# Fitting a nanobody to a helical surface of a bacterial nitroreductase domain

This site mixes two kinds of chemistry in a small space. Phenylalanines and methionines, which favor burial, lie among lysines and glutamates, which are costly to take out of water without a polar partner. A binder has to accommodate both across a set of helices and their connecting loops.

The target is a bacterial nitroreductase domain-containing protein, and the binder is a nanobody (VHH). Every structure and outcome described here is a computational prediction, not a measurement.

Target sequence: MNVWDAIETRKSYRVFKKDPVPKNLIKRILTAGGKAPSSANMQPWEFVVVAGQKRDELSQMMLKSFIGQKKGYDILGKNSFFPQELLDRRKKFFEDVFKKLSEHNESPMKYVMEGSLRFYDAPIMILVFIDKRIAKRFLFDIGASVQNVVLAAQSEGLGSHLLGLVLKYQETAKKMLQVPEEKEMVIGMCLGYPDMDNPINDFTPGRADLNQFVKWIGI

Starting nanobody: QVQLVESGGRLVQTGGSLRLSCAASGDTDDIVDVGWFRQAPGKEREFVAAIDWVYGFTYYADSVAGRFTISRDNAKNTVALQMNSLKPEDTAIYYCAASGWKSGTIKFAYWGQGTQVTVSS

Folding the sequences together gives this model.
Amino acid sequence: MNVWDAIETRKSYRVFKKDPVPKNLIKRILTAGGKAPSSANMQPWEFVVVAGQKRDELSQMMLKSFIGQKKGYDILGKNSFFPQELLDRRKKFFEDVFKKLSEHNESPMKYVMEGSLRFYDAPIMILVFIDKRIAKRFLFDIGASVQNVVLAAQSEGLGSHLLGLVLKYQETAKKMLQVPEEKEMVIGMCLGYPDMDNPINDFTPGRADLNQFVKWIGI
Amino acid sequence: QVQLVESGGRLVQTGGSLRLSCAASGDTDDIVDVGWFRQAPGKEREFVAAIDWVYGFTYYADSVAGRFTISRDNAKNTVALQMNSLKPEDTAIYYCAASGWKSGTIKFAYWGQGTQVTVSS
């Protein structure tokens, strides 16, 4: 698969097969993450790969903690300022994905929130860290590395999903996985073979037209 | 443990309007999503419209988009379905359904008994 095919076909999957992912394949896609550019070549990304019983234990602890809290989390920043155009994109996205889930008798908000903490039952959990003492601008370097991993996975027939709700439970994760306290979780990710026979995975979100996010100067 | 009671189903003429209501009681703090489903004779139950309790996003089946509007009254724990421009193919039993954080399933777990909507030619 060439890079353009990986970019065009990459999406966030919500149903995964139980089939294990070979460790050598995981090594290959994480090597792609290590080839990302970074400021002064400092390579600030750190990946923790979790599988098997430890993956299941951590997911269950996160889910149990989430369900034990009464009300849903505001992970999208209900009280945060966002320009209206971004809120409209968010509204459209959730309306479309929730319609898809409801057509298959799933409870959409519950599916997305609990699914995130179960890592959508994918066999591989990946937690991405940075030293919290590093300047915030280096989060761009983490993003570049993570996107390389995502595209490399797509090119190998794997699927992934980047997960934000997991960050609420990073202290539990760090203790269980013996990650030092100075490391801050940036994003969670699930990895596995997507179940393409499940129609929930047929969803592809829309994208803004080029003229909505590009301004041309001198060209 | 959430109980749902629908009301408002009746006979209307093609092109008419109708408002359905769903009253929720019991452990209403546990509610996550509330939706309307319908089942015509001899057909499988299908999704119509829903609203989430976290952000209030509303979403609709293609067959009803632009004609039906779902809304929530938080103070009364009720959900309404405003049905405009009704067609004979909208004839069905309409069910209110809800999910809960503690229900043990990711499906809509709580169902009302249904209310009949009949749209005549």

Numbering runs sequentially along each chain rather than following an antibody scheme. Each design is compared with the parent sequence, meaning the best one so far.

## Design 1: K107D

The predicted effect of K107D on binding is strongly negative. Binder K107, in CDR3, forms a salt bridge with target E106. Aspartate puts a negative charge beside that same glutamate, so attraction probably turns into repulsion. The starting nanobody remains the parent sequence.

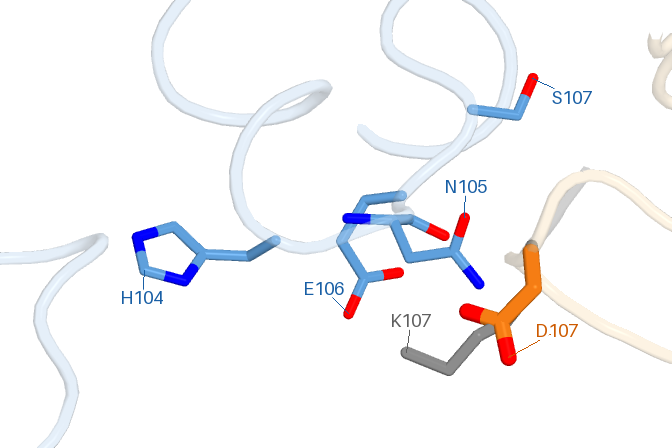
K107D near target H104, N105, E106 and S107, with the old side chain gray, the new one orange and target residues blue. Dashes in these pictures mark polar contacts in a single prediction; a bond that most other predictions lack is treated as absent in the text.

## Design 2: S99K + G100K

Carrying S99K + G100K, the modelled complex appears far less stable than that of the parent sequence. In CDR3, S99 hydrogen-bonds to target S107, and the G100 backbone to target K110. The variant cannot be placed reliably on the target. Crowding and repulsion near target K110 are plausible causes, and neither lysine is kept.

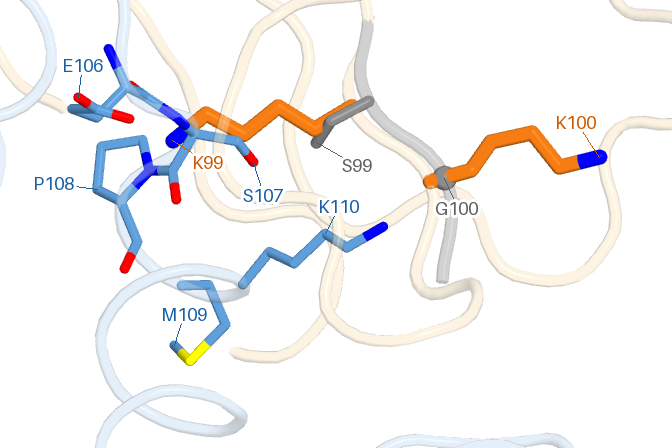
S99K + G100K laid onto the earlier design's pose, beside target E106 through K110.

## Design 3: F57I + K107S

With F57I + K107S in place, predicted binding falls. In CDR2, I57 still meets target F94 and F98, but touches target E95 instead of K91. The new CDR3 serine only grazes the target and gives up the salt bridge to E106. That loss fits design 1, although the missing aromatic ring may also matter. The pair is dropped.

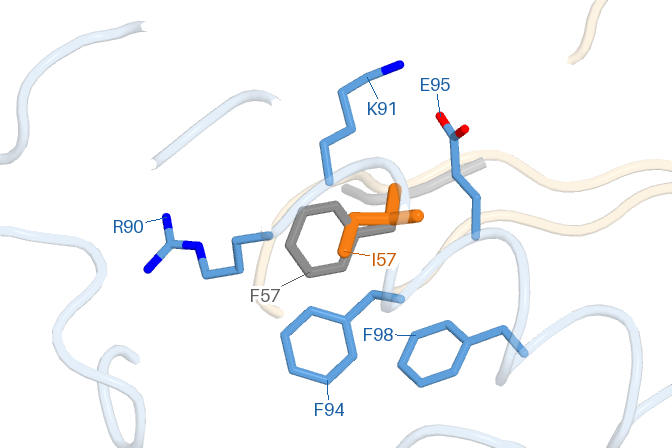
F57I among target R90, K91, F94, E95 and F98.

## Design 4: Y59W

From what the model says, Y59W likely enhances binding. This CDR2 residue lies against a target helix. Tryptophan retains the tyrosine's packing with target E95, F98, K99 and P108, and adds hydrogen bonds to target S102 and the F98 backbone, which may explain the gain. Elsewhere, binder D29 acquires a salt bridge to target K71. Y59W enters the parent sequence.

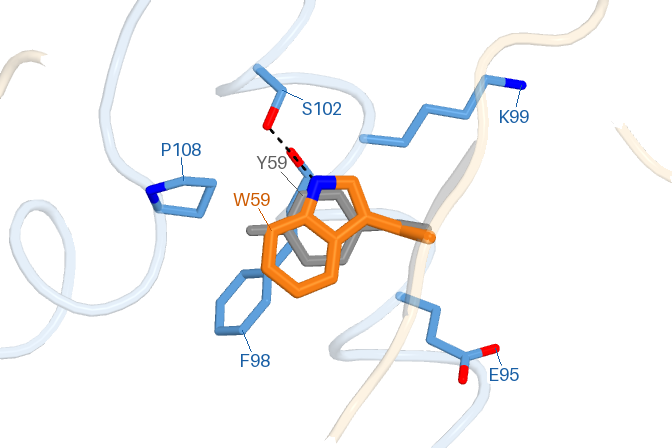
Y59W against target E95, F98, K99, S102 and P108.

## Design 5: S99V + K102I

The computed effect of S99V + K102I on binding is negative. In CDR3, V99 rests against target S107 but lacks the hydroxyl that hydrogen-bonded to it. Binder I102 reaches target K70, where the original lysine hardly engaged the target. The added packing may not repay the lost polar contact, though the substitutions are not tested separately. The parent sequence stands.

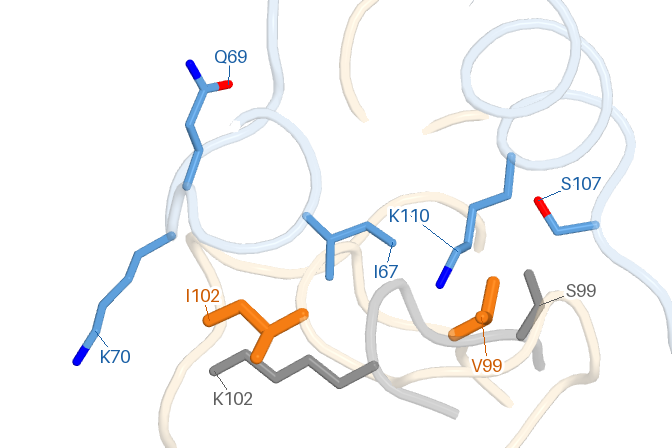
S99V + K102I with target I67, Q69, K70, S107 and K110.

## Design 6: T58A + S103G

Carrying T58A + S103G, the predicted complex appears less stable. CDR2 position 58 only brushes target E95, before and after. In CDR3, the hydrogen bond from S103 to target K110 gives way to one from the glycine backbone. A more flexible loop could be the cost, but these contacts do not settle it. Neither substitution is retained.

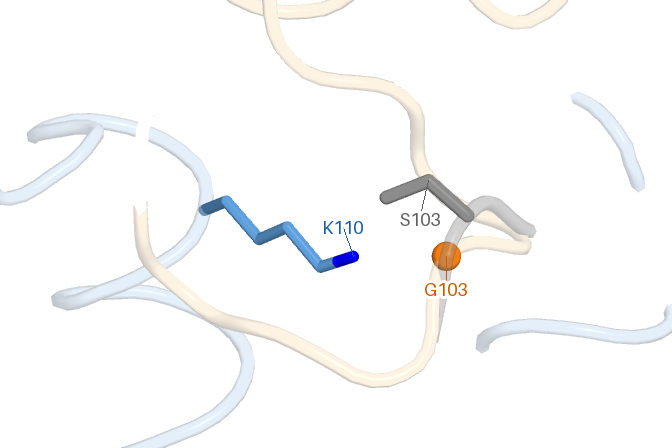
S103G beside target K110.

## Design 7: D33M

With D33M in place, predicted binding falls sharply. D33, in CDR1, hydrogen-bonds to target S107 and the backbone of M109 at the start of a helix, where exposed amide groups suit a carboxylate. Methionine packs along target S107, P108 and M109 without those bonds, suggesting that filling the space is not enough. D33 stays.

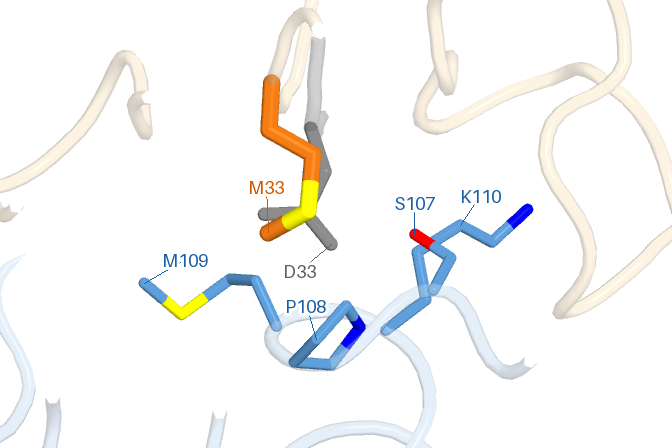
D33M beside target S107, P108, M109 and K110.

## Design 8: D33F + W101Y

According to the model, D33F + W101Y likely diminishes binding greatly. No dependable pose emerges, so only the old contacts offer clues. Phenylalanine cannot supply the hydrogen bonds of binder D33, while tyrosine shrinks the CDR3 ring that covers target F66, K110 and M113. Either could contribute, and both are discarded.

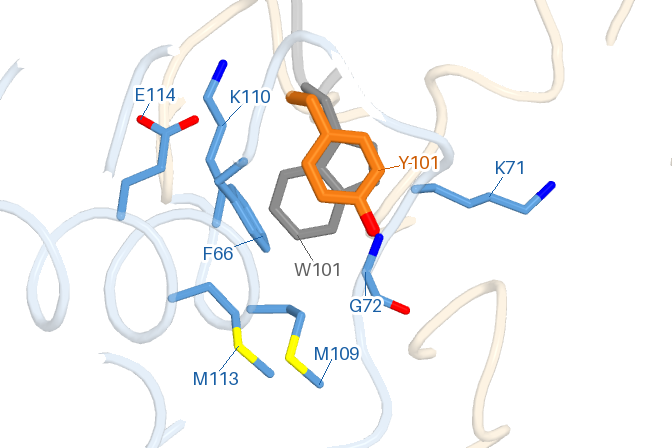
W101Y laid onto the earlier design's pose, near target F66, M109, K110, M113 and E114.

## Design 9: T58R + W59V

The predicted effect of T58R + W59V on binding is positive. In CDR2, R58 remains barely in reach of target E95. V59 keeps packing with target E95, F98 and K99, but loses the tryptophan's hydrogen bonds and its contact with target P108.

The gains appear elsewhere: binder D33 bonds to the target K110 backbone, and binder F47 and D52 meet target E103 and F98, respectively. The nanobody may settle differently, but neither substitution can take sole credit. Both join the parent sequence.

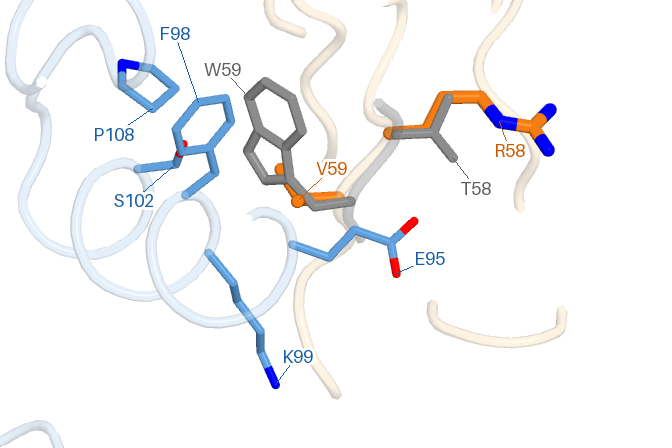
T58R + W59V with target E95, F98, K99, S102 and P108.

## Design 10: D33E + V59Y

Carrying D33E + V59Y, the modelled complex appears less stable than that of the parent sequence. Binder E33 retains hydrogen bonds to target S107 and the M109 backbone, but not the K110 backbone. Binder Y59 trades target E95 for P108, and the packing just gained by binder F47 and D52 disappears. Either larger side chain might disturb the fit, and neither is kept.

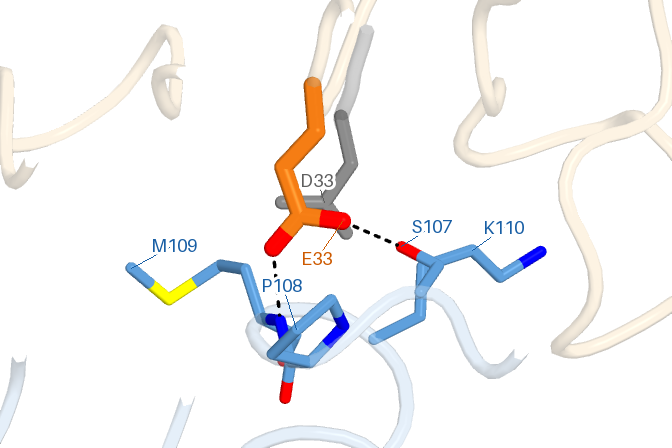
D33E beside target S107, P108, M109 and K110.

## Design 11: D52N

With D52N in place, computed binding falls. In CDR2, D52 lies against target F98 and M109, whereas the neutral asparagine touches only M109. Binder V54 also loses target M109, and binder D33 loses its bond to the target K110 backbone. These scattered losses may account for the decline. The parent sequence is unchanged.

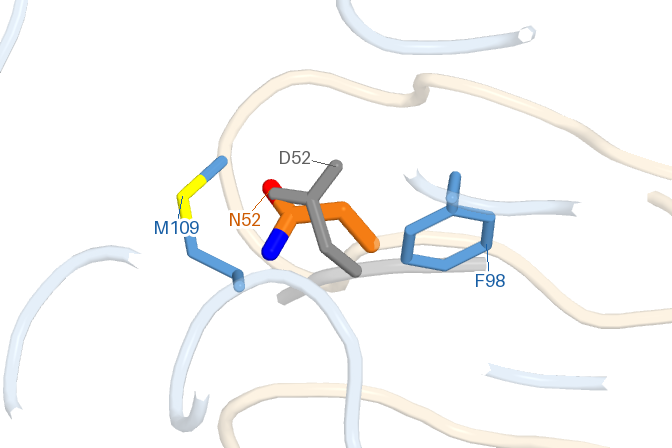
D52N next to target F98 and M109.

## Design 12: V54I + V59Y

The model suggests that V54I + V59Y greatly diminishes binding. CDR2 position 54 leaves target M109 for Y73, while binder Y59 leaves target E95 and reaches S102 and P108. As in design 10, binder D33 loses the target K110 backbone and binder F47 loses target E103. Added CDR2 bulk may shift the fit, but the individual effects are unresolved. The pair is set aside.

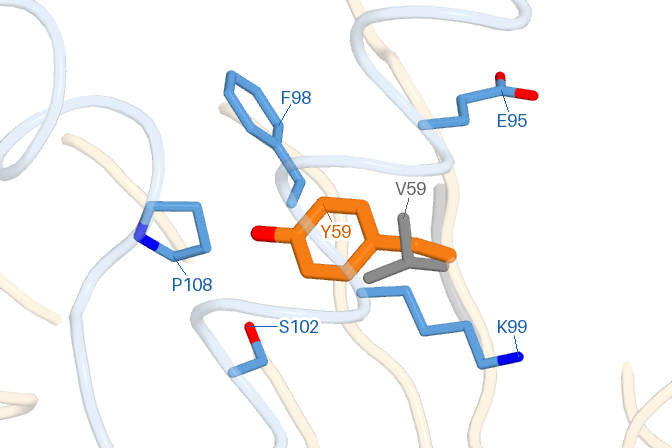
V59Y against target E95, F98, K99, S102 and P108.

## Design 13: S99L + G100D

The expected effect of S99L + G100D on binding is strongly negative. The pose is too uncertain to read new contacts from. Leucine removes the CDR3 hydroxyl that bonds to target S107, and replacing glycine may distort the backbone that meets target K110. As with design 2, limited room is a reasonable inference. Neither substitution advances.

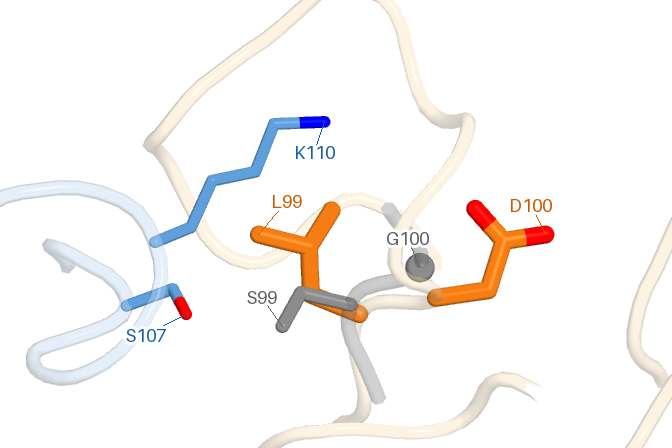
S99L + G100D with target S107 and K110.

## Design 14: D33G + F108L

Carrying D33G + F108L, the computed complex appears far less stable, and it has no trustworthy arrangement. Glycine deletes the CDR1 carboxylate, while leucine replaces the CDR3 ring lying over target E106, S107 and P108. Both alter the hold on the same short stretch of target, and their costs cannot be separated here. The parent sequence stands.

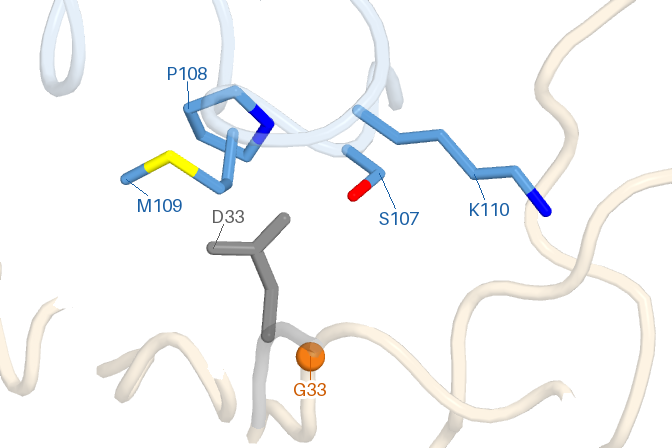
D33G with target S107, P108, M109 and K110.

## Design 15: D52N + I106T

With D52N + I106T in place, predicted binding rises. Binder N52 again loses target F98. In CDR3, T106 preserves the isoleucine's backbone hydrogen bond with target S107 and its packing against Y111, while adding a hydrogen bond to target E106 and contact with K110.

Because D52N alone does worse on this same parent sequence, the gain points to I106T, by itself or in cooperation with N52. Threonine keeps a branched shape and offers a hydroxyl, which plausibly suits these polar surroundings. Both substitutions are carried forward.

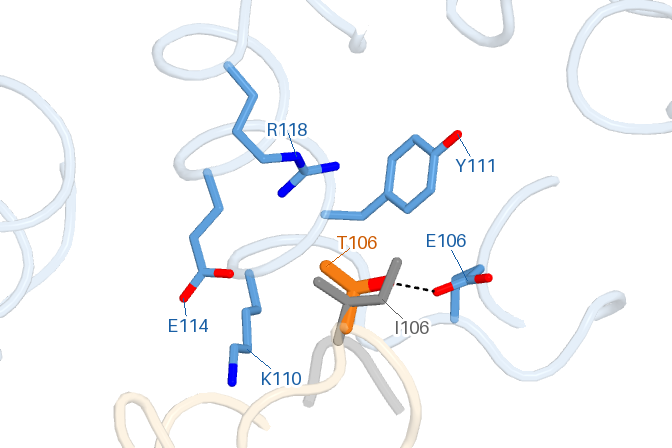
I106T among target E106, K110, Y111, E114 and R118.

## Design 16: D33E

From what the model says, D33E likely diminishes binding. Glutamate preserves the charge and the hydrogen bonds to target S107 and the M109 backbone, but no longer packs against S107. Binder N52 also loses target M109. The extra methylene probably makes the same bonding geometry harder to accommodate, and aspartate is retained.

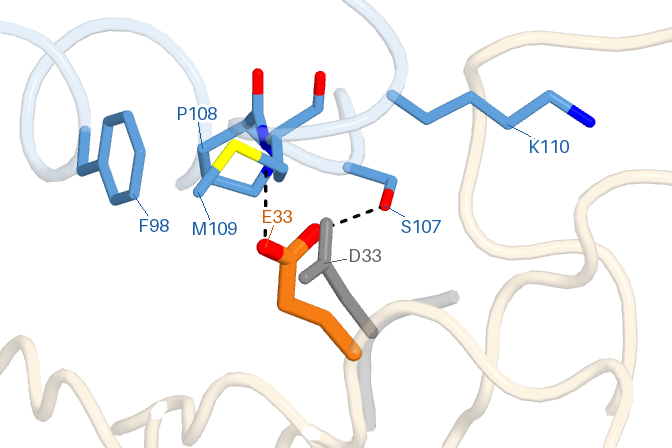
D33E with target F98, S107, P108, M109 and K110.

## Design 17: V32W + S99N

The modelled effect of V32W + S99N on binding is strongly negative. In CDR1, W32 extends the valine's contacts with target M109 and K110 to F66 and M113. However, binder N99 touches target S107 without hydrogen-bonding, and target K110 loses its packing with binder W101 and its bond to the binder T105 backbone. Either larger residue may displace CDR3. The pair is dropped.

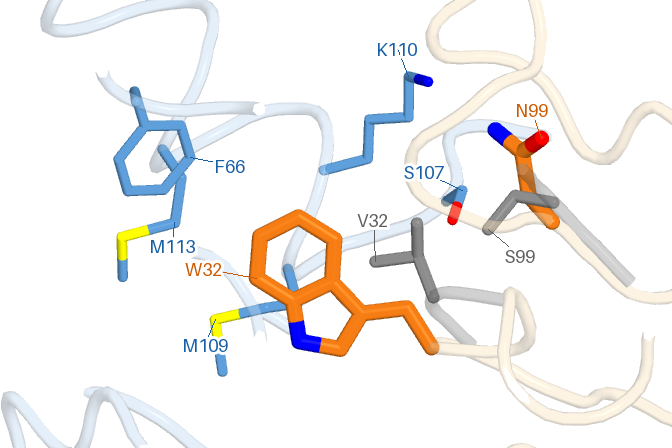
V32W + S99N among target F66, S107, M109, K110 and M113.

## Design 18: D33G

With D33G in place, predicted binding falls steeply. Glycine makes no consistent target contact, giving up the aspartate's hydrogen bonds and packing along target S107 to M109. Binder F108 also loses target P108. Removing this side chain is therefore enough for a large penalty even without F108L, and the substitution is rejected.

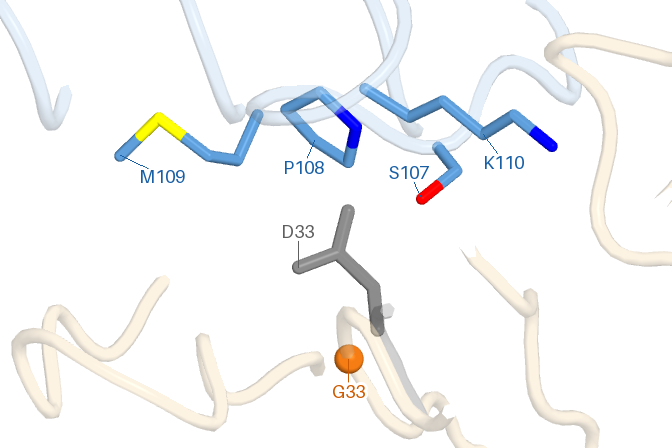
D33G near target S107, P108, M109 and K110.

## The resulting nanobody

Design 15 is the best overall. It carries D52N + T58R + Y59V + I106T relative to the start, is predicted to bind far better, and has a confidently modelled interface.

Final sequence: QVQLVESGGRLVQTGGSLRLSCAASGDTDDIVDVGWFRQAPGKEREFVAAINWVYGFRVYADSVAGRFTISRDNAKNTVALQMNSLKPEDTAIYYCAASGWKSGTTKFAYWGQGTQVTVSS

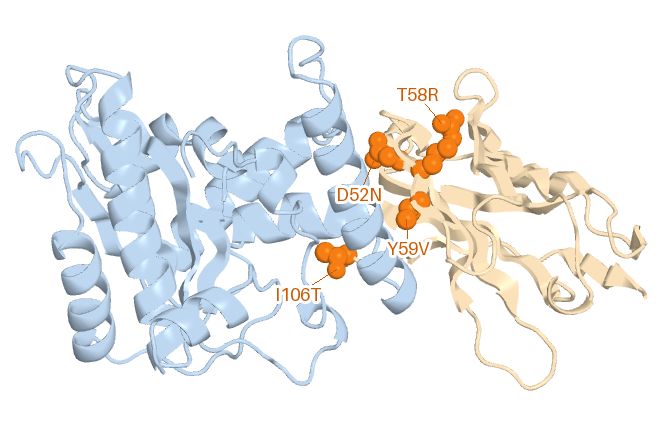
The whole final complex, with the target pale blue, the binder pale orange and side chains that differ from the start as orange spheres.

## What this target wants from a binder

The predictions favor a close polar fit around target E106 through K110. Binder position 33 does best with aspartate facing the start of the helix: glutamate is worse, and methionine or glycine far worse. Beside target E106, they favor a hydroxyl at binder position 106 and a positive charge at 107. Small residues, S99 and G100, also seem preferable in CDR3, although their replacements are only tested in pairs.

Nonpolar packing surrounds this center. Binder V32 meets target M109, binder W101 covers target F66 and M113, binder F108 lies over target P108, and binder F57 and V59 share target F98. Position 59 follows no simple size rule, since tryptophan improves on tyrosine and valine with R58 improves on tryptophan. The framework adds packing from F47 and a salt bridge from D62 to target K99.

The predictions argue against a negative charge at binder position 107, against losing or lengthening D33, and, less directly, against bulk at binder positions 99 and 100. They favor preserving the central hydrogen bonds over gaining hydrophobic contact at their expense.